Substitutions in an antibody Fv directed at ketosteroid isomerase

The target is a bacterial ketosteroid isomerase. Its site combines strands and a glycine-rich stretch, a helix bearing both acidic and basic side chains, and hydrophobic patches of methionine, valine and leucine.

Target sequence: MTNLEKSTTLLKQAYAAFNARDMEGALSTMHADVEWPNGMEGGTVHGHEGVREYWTRQWGMINPHVGPVSFELDSSGSVVVGVHQVVRDLSGKILLDRMVQHVYSVKEGLIQSMTIRD

Starting Fv: VH: QVQLQQSGPRLVRPSQTLSLTCAISGDSISNKYVRWSWIRQSPSRGLEWLGRTSYQSSWLDDYAVSVKSRITVNPDTSRNQFTLQLNSVTPEDTALYYCARRDTFNTRKTTLKEYWGQGTLVTVSS VL: QSALTQPASVSGSPGQSITISCTGTSSDVVLIGFVSWYQQHPDKAPKVLLYEVSKRPSGVSSRFSGSKSGNTASLTISGLQAEDQADYHCSSPTLDGTRVFGGGTKLTVL

All structures and outcomes here come from a structural model and, though plausible, have not been checked by experiment. Binder residues are labelled heavy or light and numbered sequentially along each chain, not by an antibody scheme. Each design is made from, and compared with, the working design, meaning the best one so far.

In the starting model, heavy Arg35, heavy Arg102 and light Arg99 form salt bridges with target Glu41. Heavy CDR-H1 lies against target Glu35, Thr44 and His46, while the light chain covers target Met40, Met61, Val87 and Leu95.

1. Heavy p.Leu60Lys, in CDR-H2, comes out ahead in the prediction and becomes the working design. The leucine has no lasting contact, whereas the lysine just reaches target Asp118. Elsewhere, the light Glu52 backbone gains a hydrogen bond to target Arg57, heavy Tyr33 leaves target His46, and heavy Arg35 loses its salt bridge. A positive charge may suit the acidic surroundings, although so faint a contact is a weak explanation.

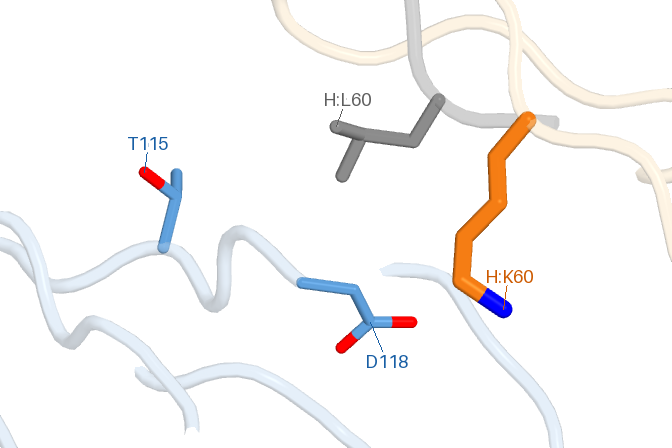
Heavy p.Leu60Lys near target Thr115 and Asp118, with the old side chain gray, the new one orange and target residues blue. Each close-up shows one of several predicted models, with close polar atoms joined by dashes; the text follows the consensus of the predictions, so the two can differ.

2. Heavy p.Asn106Tyr + light p.Phe34Leu moves ahead in the prediction, and both substitutions are kept. In CDR-L1, the phenylalanine rests against target Met40, Tyr54 and Arg57; the smaller leucine gives up target Tyr54 but adds Glu41 and Met61. In CDR-H3, heavy residue 106 trades packing against target His46 for a glancing contact with Arg57. Leucine may fit better between the methionines, but the whole pose shifts and neither substitution can be credited alone.

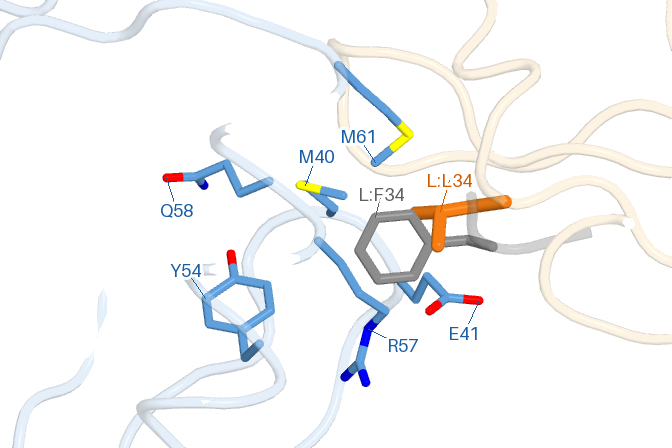
Light p.Phe34Leu among target Met40, Glu41, Tyr54, Arg57 and Met61.

3. With heavy p.Gln56Val + light p.Glu52Ser, the design falls behind and is set aside. Valine in CDR-H2 lies against target Gly43 and Thr115 but cannot reproduce the glutamine's hydrogen bond to the Gly43 backbone. Serine in CDR-L2, short and uncharged, loses the glutamate's packing and salt bridge with target Arg57. Either polar loss could account for the result.

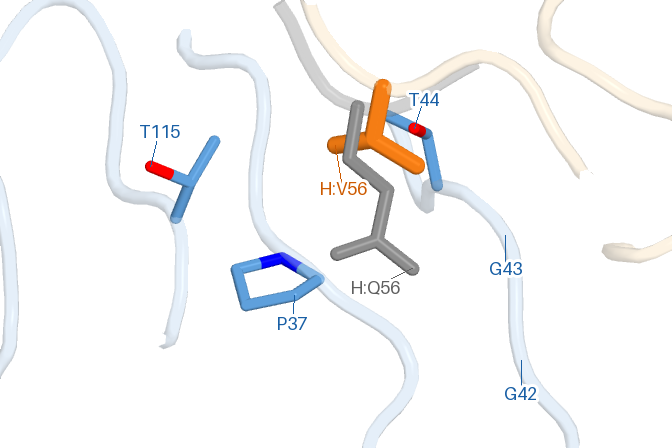
Heavy p.Gln56Val beside target Pro37, Gly43, Thr44 and Thr115.

4. The prediction puts heavy p.Thr107Ser + light p.Leu34Pro far behind, so the working design stands. Serine in CDR-H3 only grazes target Glu49, against which the threonine packs. Proline retains target Met61 but loses the leucine's contacts with Met40, Glu41 and Arg57, and light Leu31 also comes away from target Met40. The proline may distort CDR-L1, though it is not tested alone.

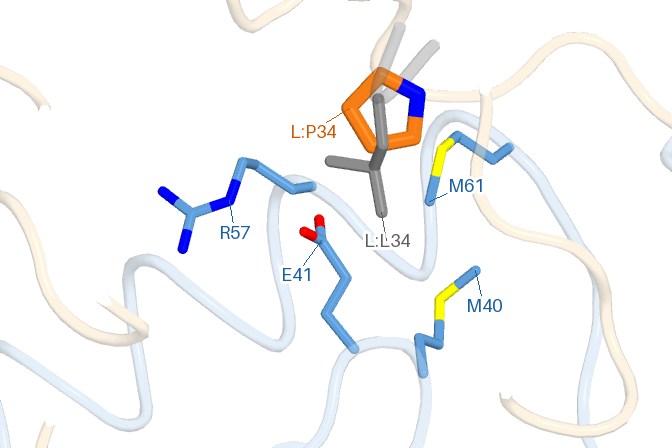
Light p.Leu34Pro with target Met40, Glu41, Arg57 and Met61.

5. Heavy p.Tyr33Lys + heavy p.Tyr55Arg comes out about level and is not adopted. In CDR-H1, heavy Tyr33 hydrogen-bonds to target Glu35 and His46 and packs against both and Thr44; lysine keeps only the His46 packing. In CDR-H2, arginine loses the hydrogen bond from the heavy Tyr55 backbone to target Thr44, while the heavy Lys32 backbone gains one. That exchange, or added positive charge near an acidic surface, may offset the losses.

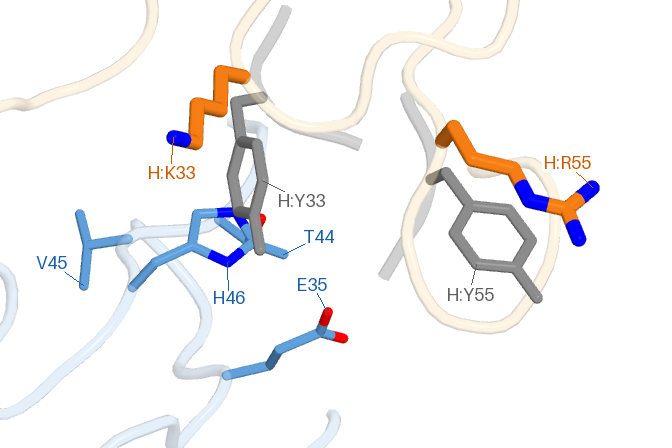
Heavy p.Tyr33Lys + heavy p.Tyr55Arg near target Glu35, Thr44, Val45 and His46.

6. Heavy p.Lys32Leu + heavy p.Tyr33Phe lands far behind and is dropped. In the working design, heavy Lys32 brushes target Glu35 and Thr44, and heavy Tyr33 hydrogen-bonds to target Glu35 and His46. The variant cannot be placed reliably, so its contacts are unknown. Removing both a charge and a hydroxyl plausibly leaves CDR-H1 too nonpolar for these strands.

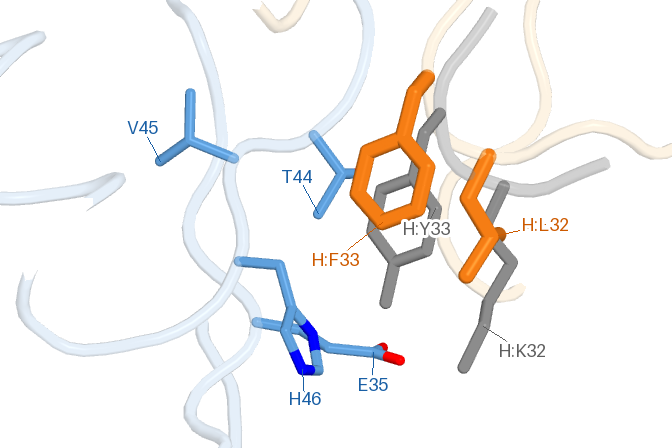
Heavy p.Lys32Leu + heavy p.Tyr33Phe with target Glu35, Thr44, Val45 and His46.

7. Light p.Gly33Val, in CDR-L1, comes out far behind in the prediction and is not retained. Valine turns the glycine's marginal contact with target Met61 into packing, while heavy Thr107 loses its contact with target Glu49. These changes hardly explain so large a setback. Glycine may permit a backbone shape or close approach that a branched side chain prevents.

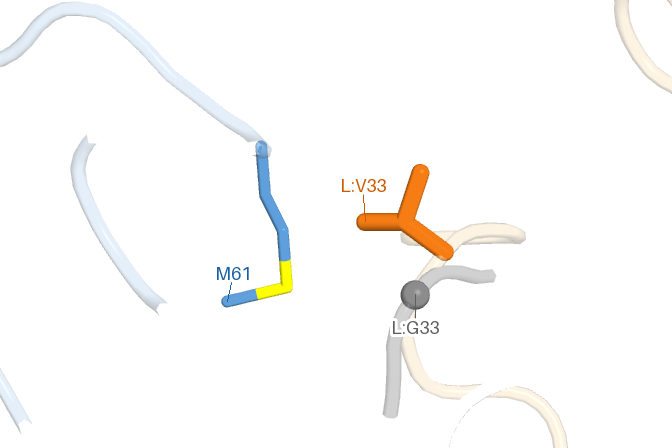
Light p.Gly33Val next to target Met61.

8. Heavy p.Phe105Glu + light p.Leu95Tyr trails the working design, which stays as it is. Glutamate in CDR-H3 loses the phenylalanine's packing against target Val45 and His46. Tyrosine in CDR-L3 keeps the contact with target Leu95 and adds a hydrogen bond to its backbone. Meanwhile, heavy Arg102 loses its salt bridge with target Glu41, and light Asp28 approaches target Asp89. A poorer charge match may outweigh the new bond, but the two substitutions cannot be separated.

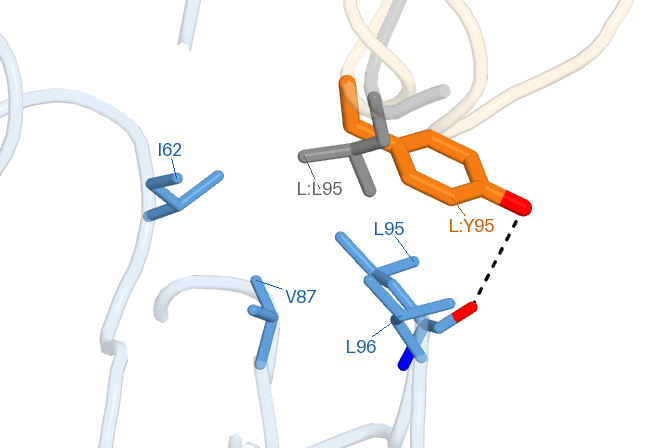
Light p.Leu95Tyr among target Ile62, Val87, Leu95 and Leu96.

9. Heavy p.Ser54Tyr, in CDR-H2, comes out ahead and is carried forward. The serine's hydrogen bond to the target Gly43 backbone gives way to packing against target Gly42 and Gly43, and heavy Arg35 ceases to pack against target Gly42. Glycines leave the backbone exposed, offering a flat surface that probably suits an aromatic ring.

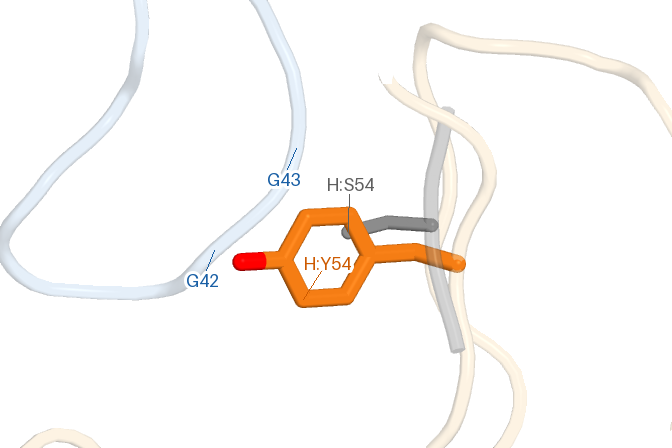
Heavy p.Ser54Tyr beside target Gly42 and Gly43.

10. Combining heavy p.Lys60Trp + light p.Gly33Ile leaves the design far behind, and neither is kept. Beforehand, the lysine lightly contacts target Ile116 and the glycine target Met61; afterwards, the model finds no trustworthy arrangement of the complex. Isoleucine is branched like the valine of design 7, which makes light position 33 the likelier cause, although the bulky, uncharged tryptophan may contribute.

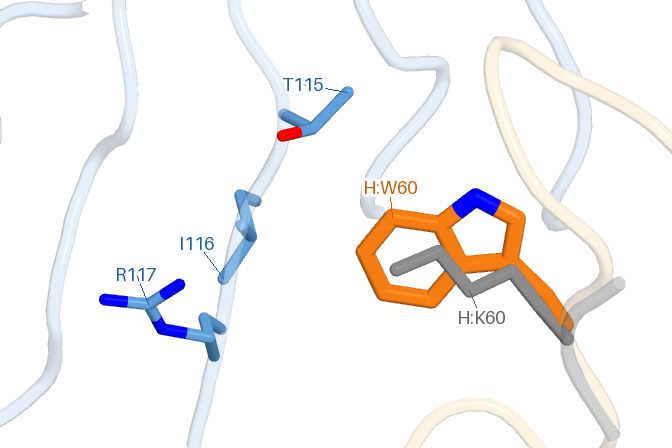
Heavy p.Lys60Trp, laid onto the earlier design's pose, near target Thr115, Ile116 and Arg117.

11. On its own, heavy p.Gln56Ile falls behind in the prediction and is discarded. The glutamine here packs against target Pro37 and Thr115 and hydrogen-bonds to Thr44 and the Gly43 backbone. Isoleucine offers only packing, against target Gly43 and Thr115. Together with design 3, this suggests that the position needs a hydrogen-bonding side chain more than a branched hydrophobic one.

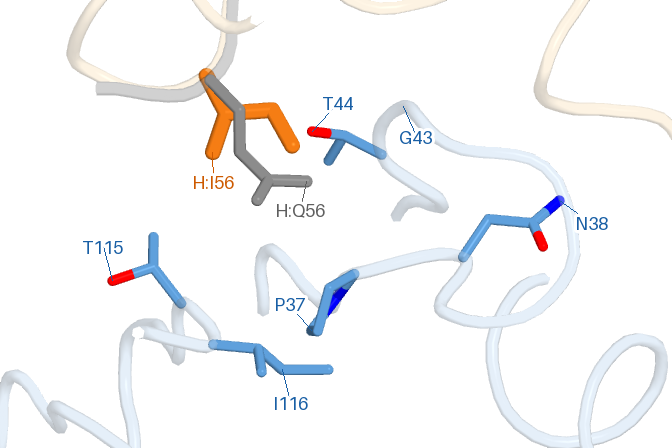
Heavy p.Gln56Ile with target Pro37, Gly43, Thr44 and Thr115.

12. Heavy p.Tyr33Asp + light p.Leu34Tyr ends up far behind, leaving the working design unchanged. Aspartate loses every contact of heavy Tyr33 and may be repelled by target Glu35, unlike the lysine tolerated in design 5. Light Tyr34 keeps the leucine's contacts with target Met40, Glu41 and Met61 and adds Arg57. However, heavy Arg35 loses its hold on target Glu41, and heavy Tyr54 leaves target Gly42, so crowding by the larger ring is also possible.

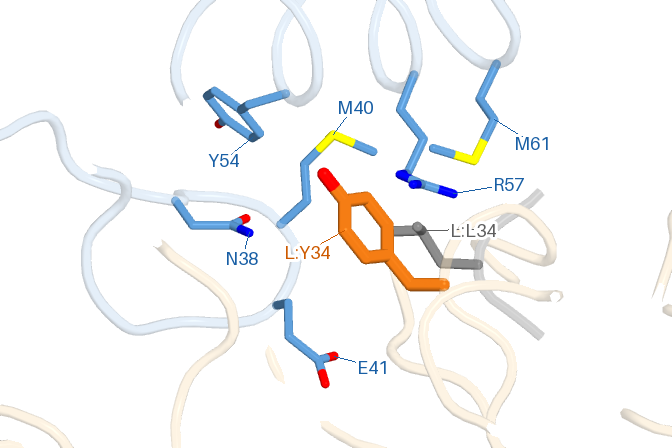
Light p.Leu34Tyr among target Met40, Glu41, Tyr54, Arg57 and Met61.

13. The prediction places heavy p.Phe105Met + heavy p.Thr107Pro ahead, and both enter the working design. The phenylalanine lies against target Val45, His46 and Gly50, whereas methionine merely skims Thr44. Proline keeps the threonine's contact with target Glu49 and adds Gly50. Heavy Gln56 gains a hydrogen bond to the target Met114 backbone and heavy Lys60 settles against target Thr115, while heavy Tyr33 loses target Glu35 and Thr44. Proline may stiffen CDR-H3 in a favorable shape, but the share of each substitution is unknown.

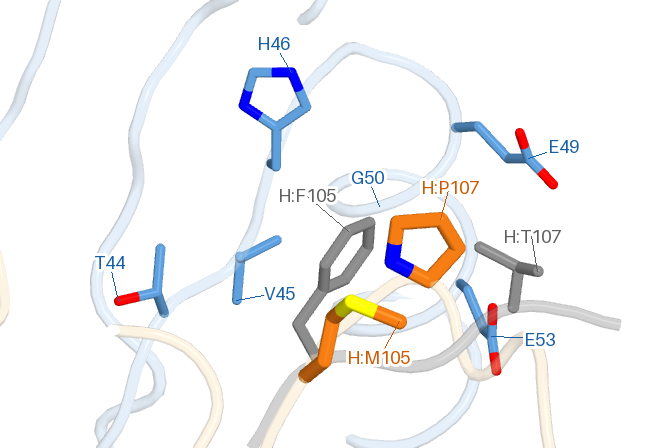
Heavy p.Phe105Met + heavy p.Thr107Pro near target Thr44, Val45, His46, Glu49 and Gly50.

14. Heavy p.Arg35Asn + heavy p.Tyr54Ser roughly ties with the working design and is not taken up. Asparagine in CDR-H1 preserves the arginine's hydrogen bond to the target Glu41 backbone but not its packing against Glu41 and Gly42. Serine still contacts target Gly42 and replaces the ring's packing against Gly43 with a hydrogen bond to that backbone. Heavy Lys32 and Tyr33 gain contacts with target Thr44, perhaps balancing losses that include those at target Met114 and Thr115.

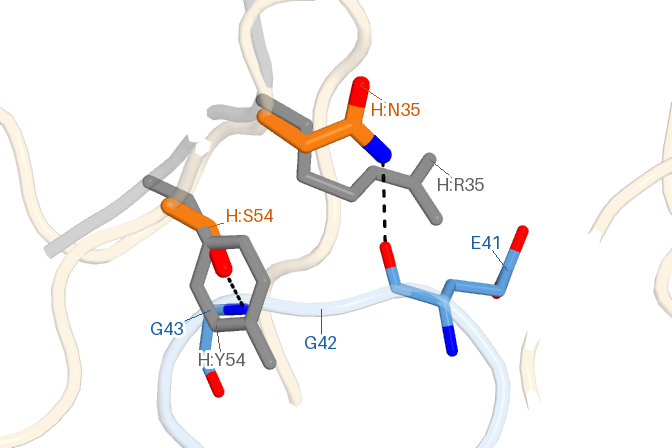
Heavy p.Arg35Asn + heavy p.Tyr54Ser beside target Glu41, Gly42 and Gly43.

Design 13 is the best overall and comes out far ahead of the start, with a confidently predicted interface. It carries heavy p.Ser54Tyr + p.Leu60Lys + p.Phe105Met + p.Asn106Tyr + p.Thr107Pro, together with light p.Phe34Leu.

Final Fv: VH: QVQLQQSGPRLVRPSQTLSLTCAISGDSISNKYVRWSWIRQSPSRGLEWLGRTYYQSSWKDDYAVSVKSRITVNPDTSRNQFTLQLNSVTPEDTALYYCARRDTMYPRKTTLKEYWGQGTLVTVSS VL: QSALTQPASVSGSPGQSITISCTGTSSDVVLIGLVSWYQQHPDKAPKVLLYEVSKRPSGVSSRFSGSKSGNTASLTISGLQAEDQADYHCSSPTLDGTRVFGGGTKLTVL

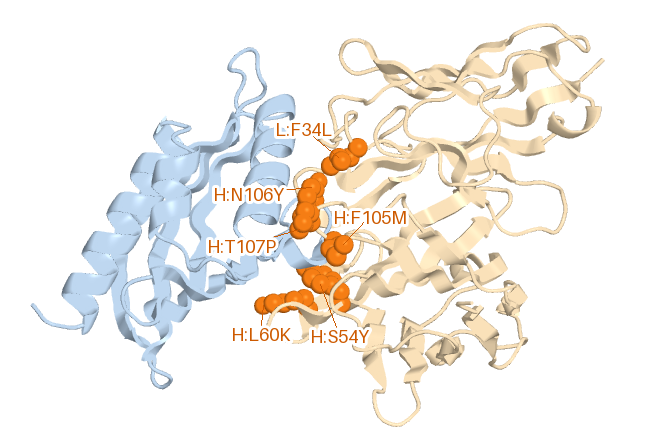
The whole final complex, with the target pale blue, the binder pale orange and side chains that differ from the start shown as orange spheres.

The predictions favor a binder that surrounds the target stretch from Met40 to His46 and bonds to its backbone. Heavy Arg35 and Arg52 engage the target Glu41 backbone, and heavy Lys32 pairs with target Glu35. Single substitutions support lysine over leucine at heavy 60, polar glutamine over isoleucine at heavy 56, and tyrosine at heavy 54 over the target glycines, although serine there does about as well when paired with heavy Asn35.

Along the target helix, the final model relies on an aromatic ring and positive charges. Heavy Tyr106 lies against target Asn38, Val45, Gly50, Glu53, Tyr54 and Arg57, with heavy Pro107 alongside, while heavy Arg108 and Lys109 pair with target Glu41 and Glu49, respectively. Light Glu52 meets target Arg57. Aliphatic side chains cover the hydrophobic patches, with light Leu31 and Leu34 at target Met40, and light Val29 and Leu95 at target Leu95. These preferences rest on modelled contacts or paired substitutions and are less certain.

The predictions most clearly disfavor a branched side chain in place of light Gly33 or heavy Gln56. Paired substitutions also argue against acidic residues at heavy 33 or 105, nonpolar residues at both heavy 32 and 33, and proline or tyrosine at light 34.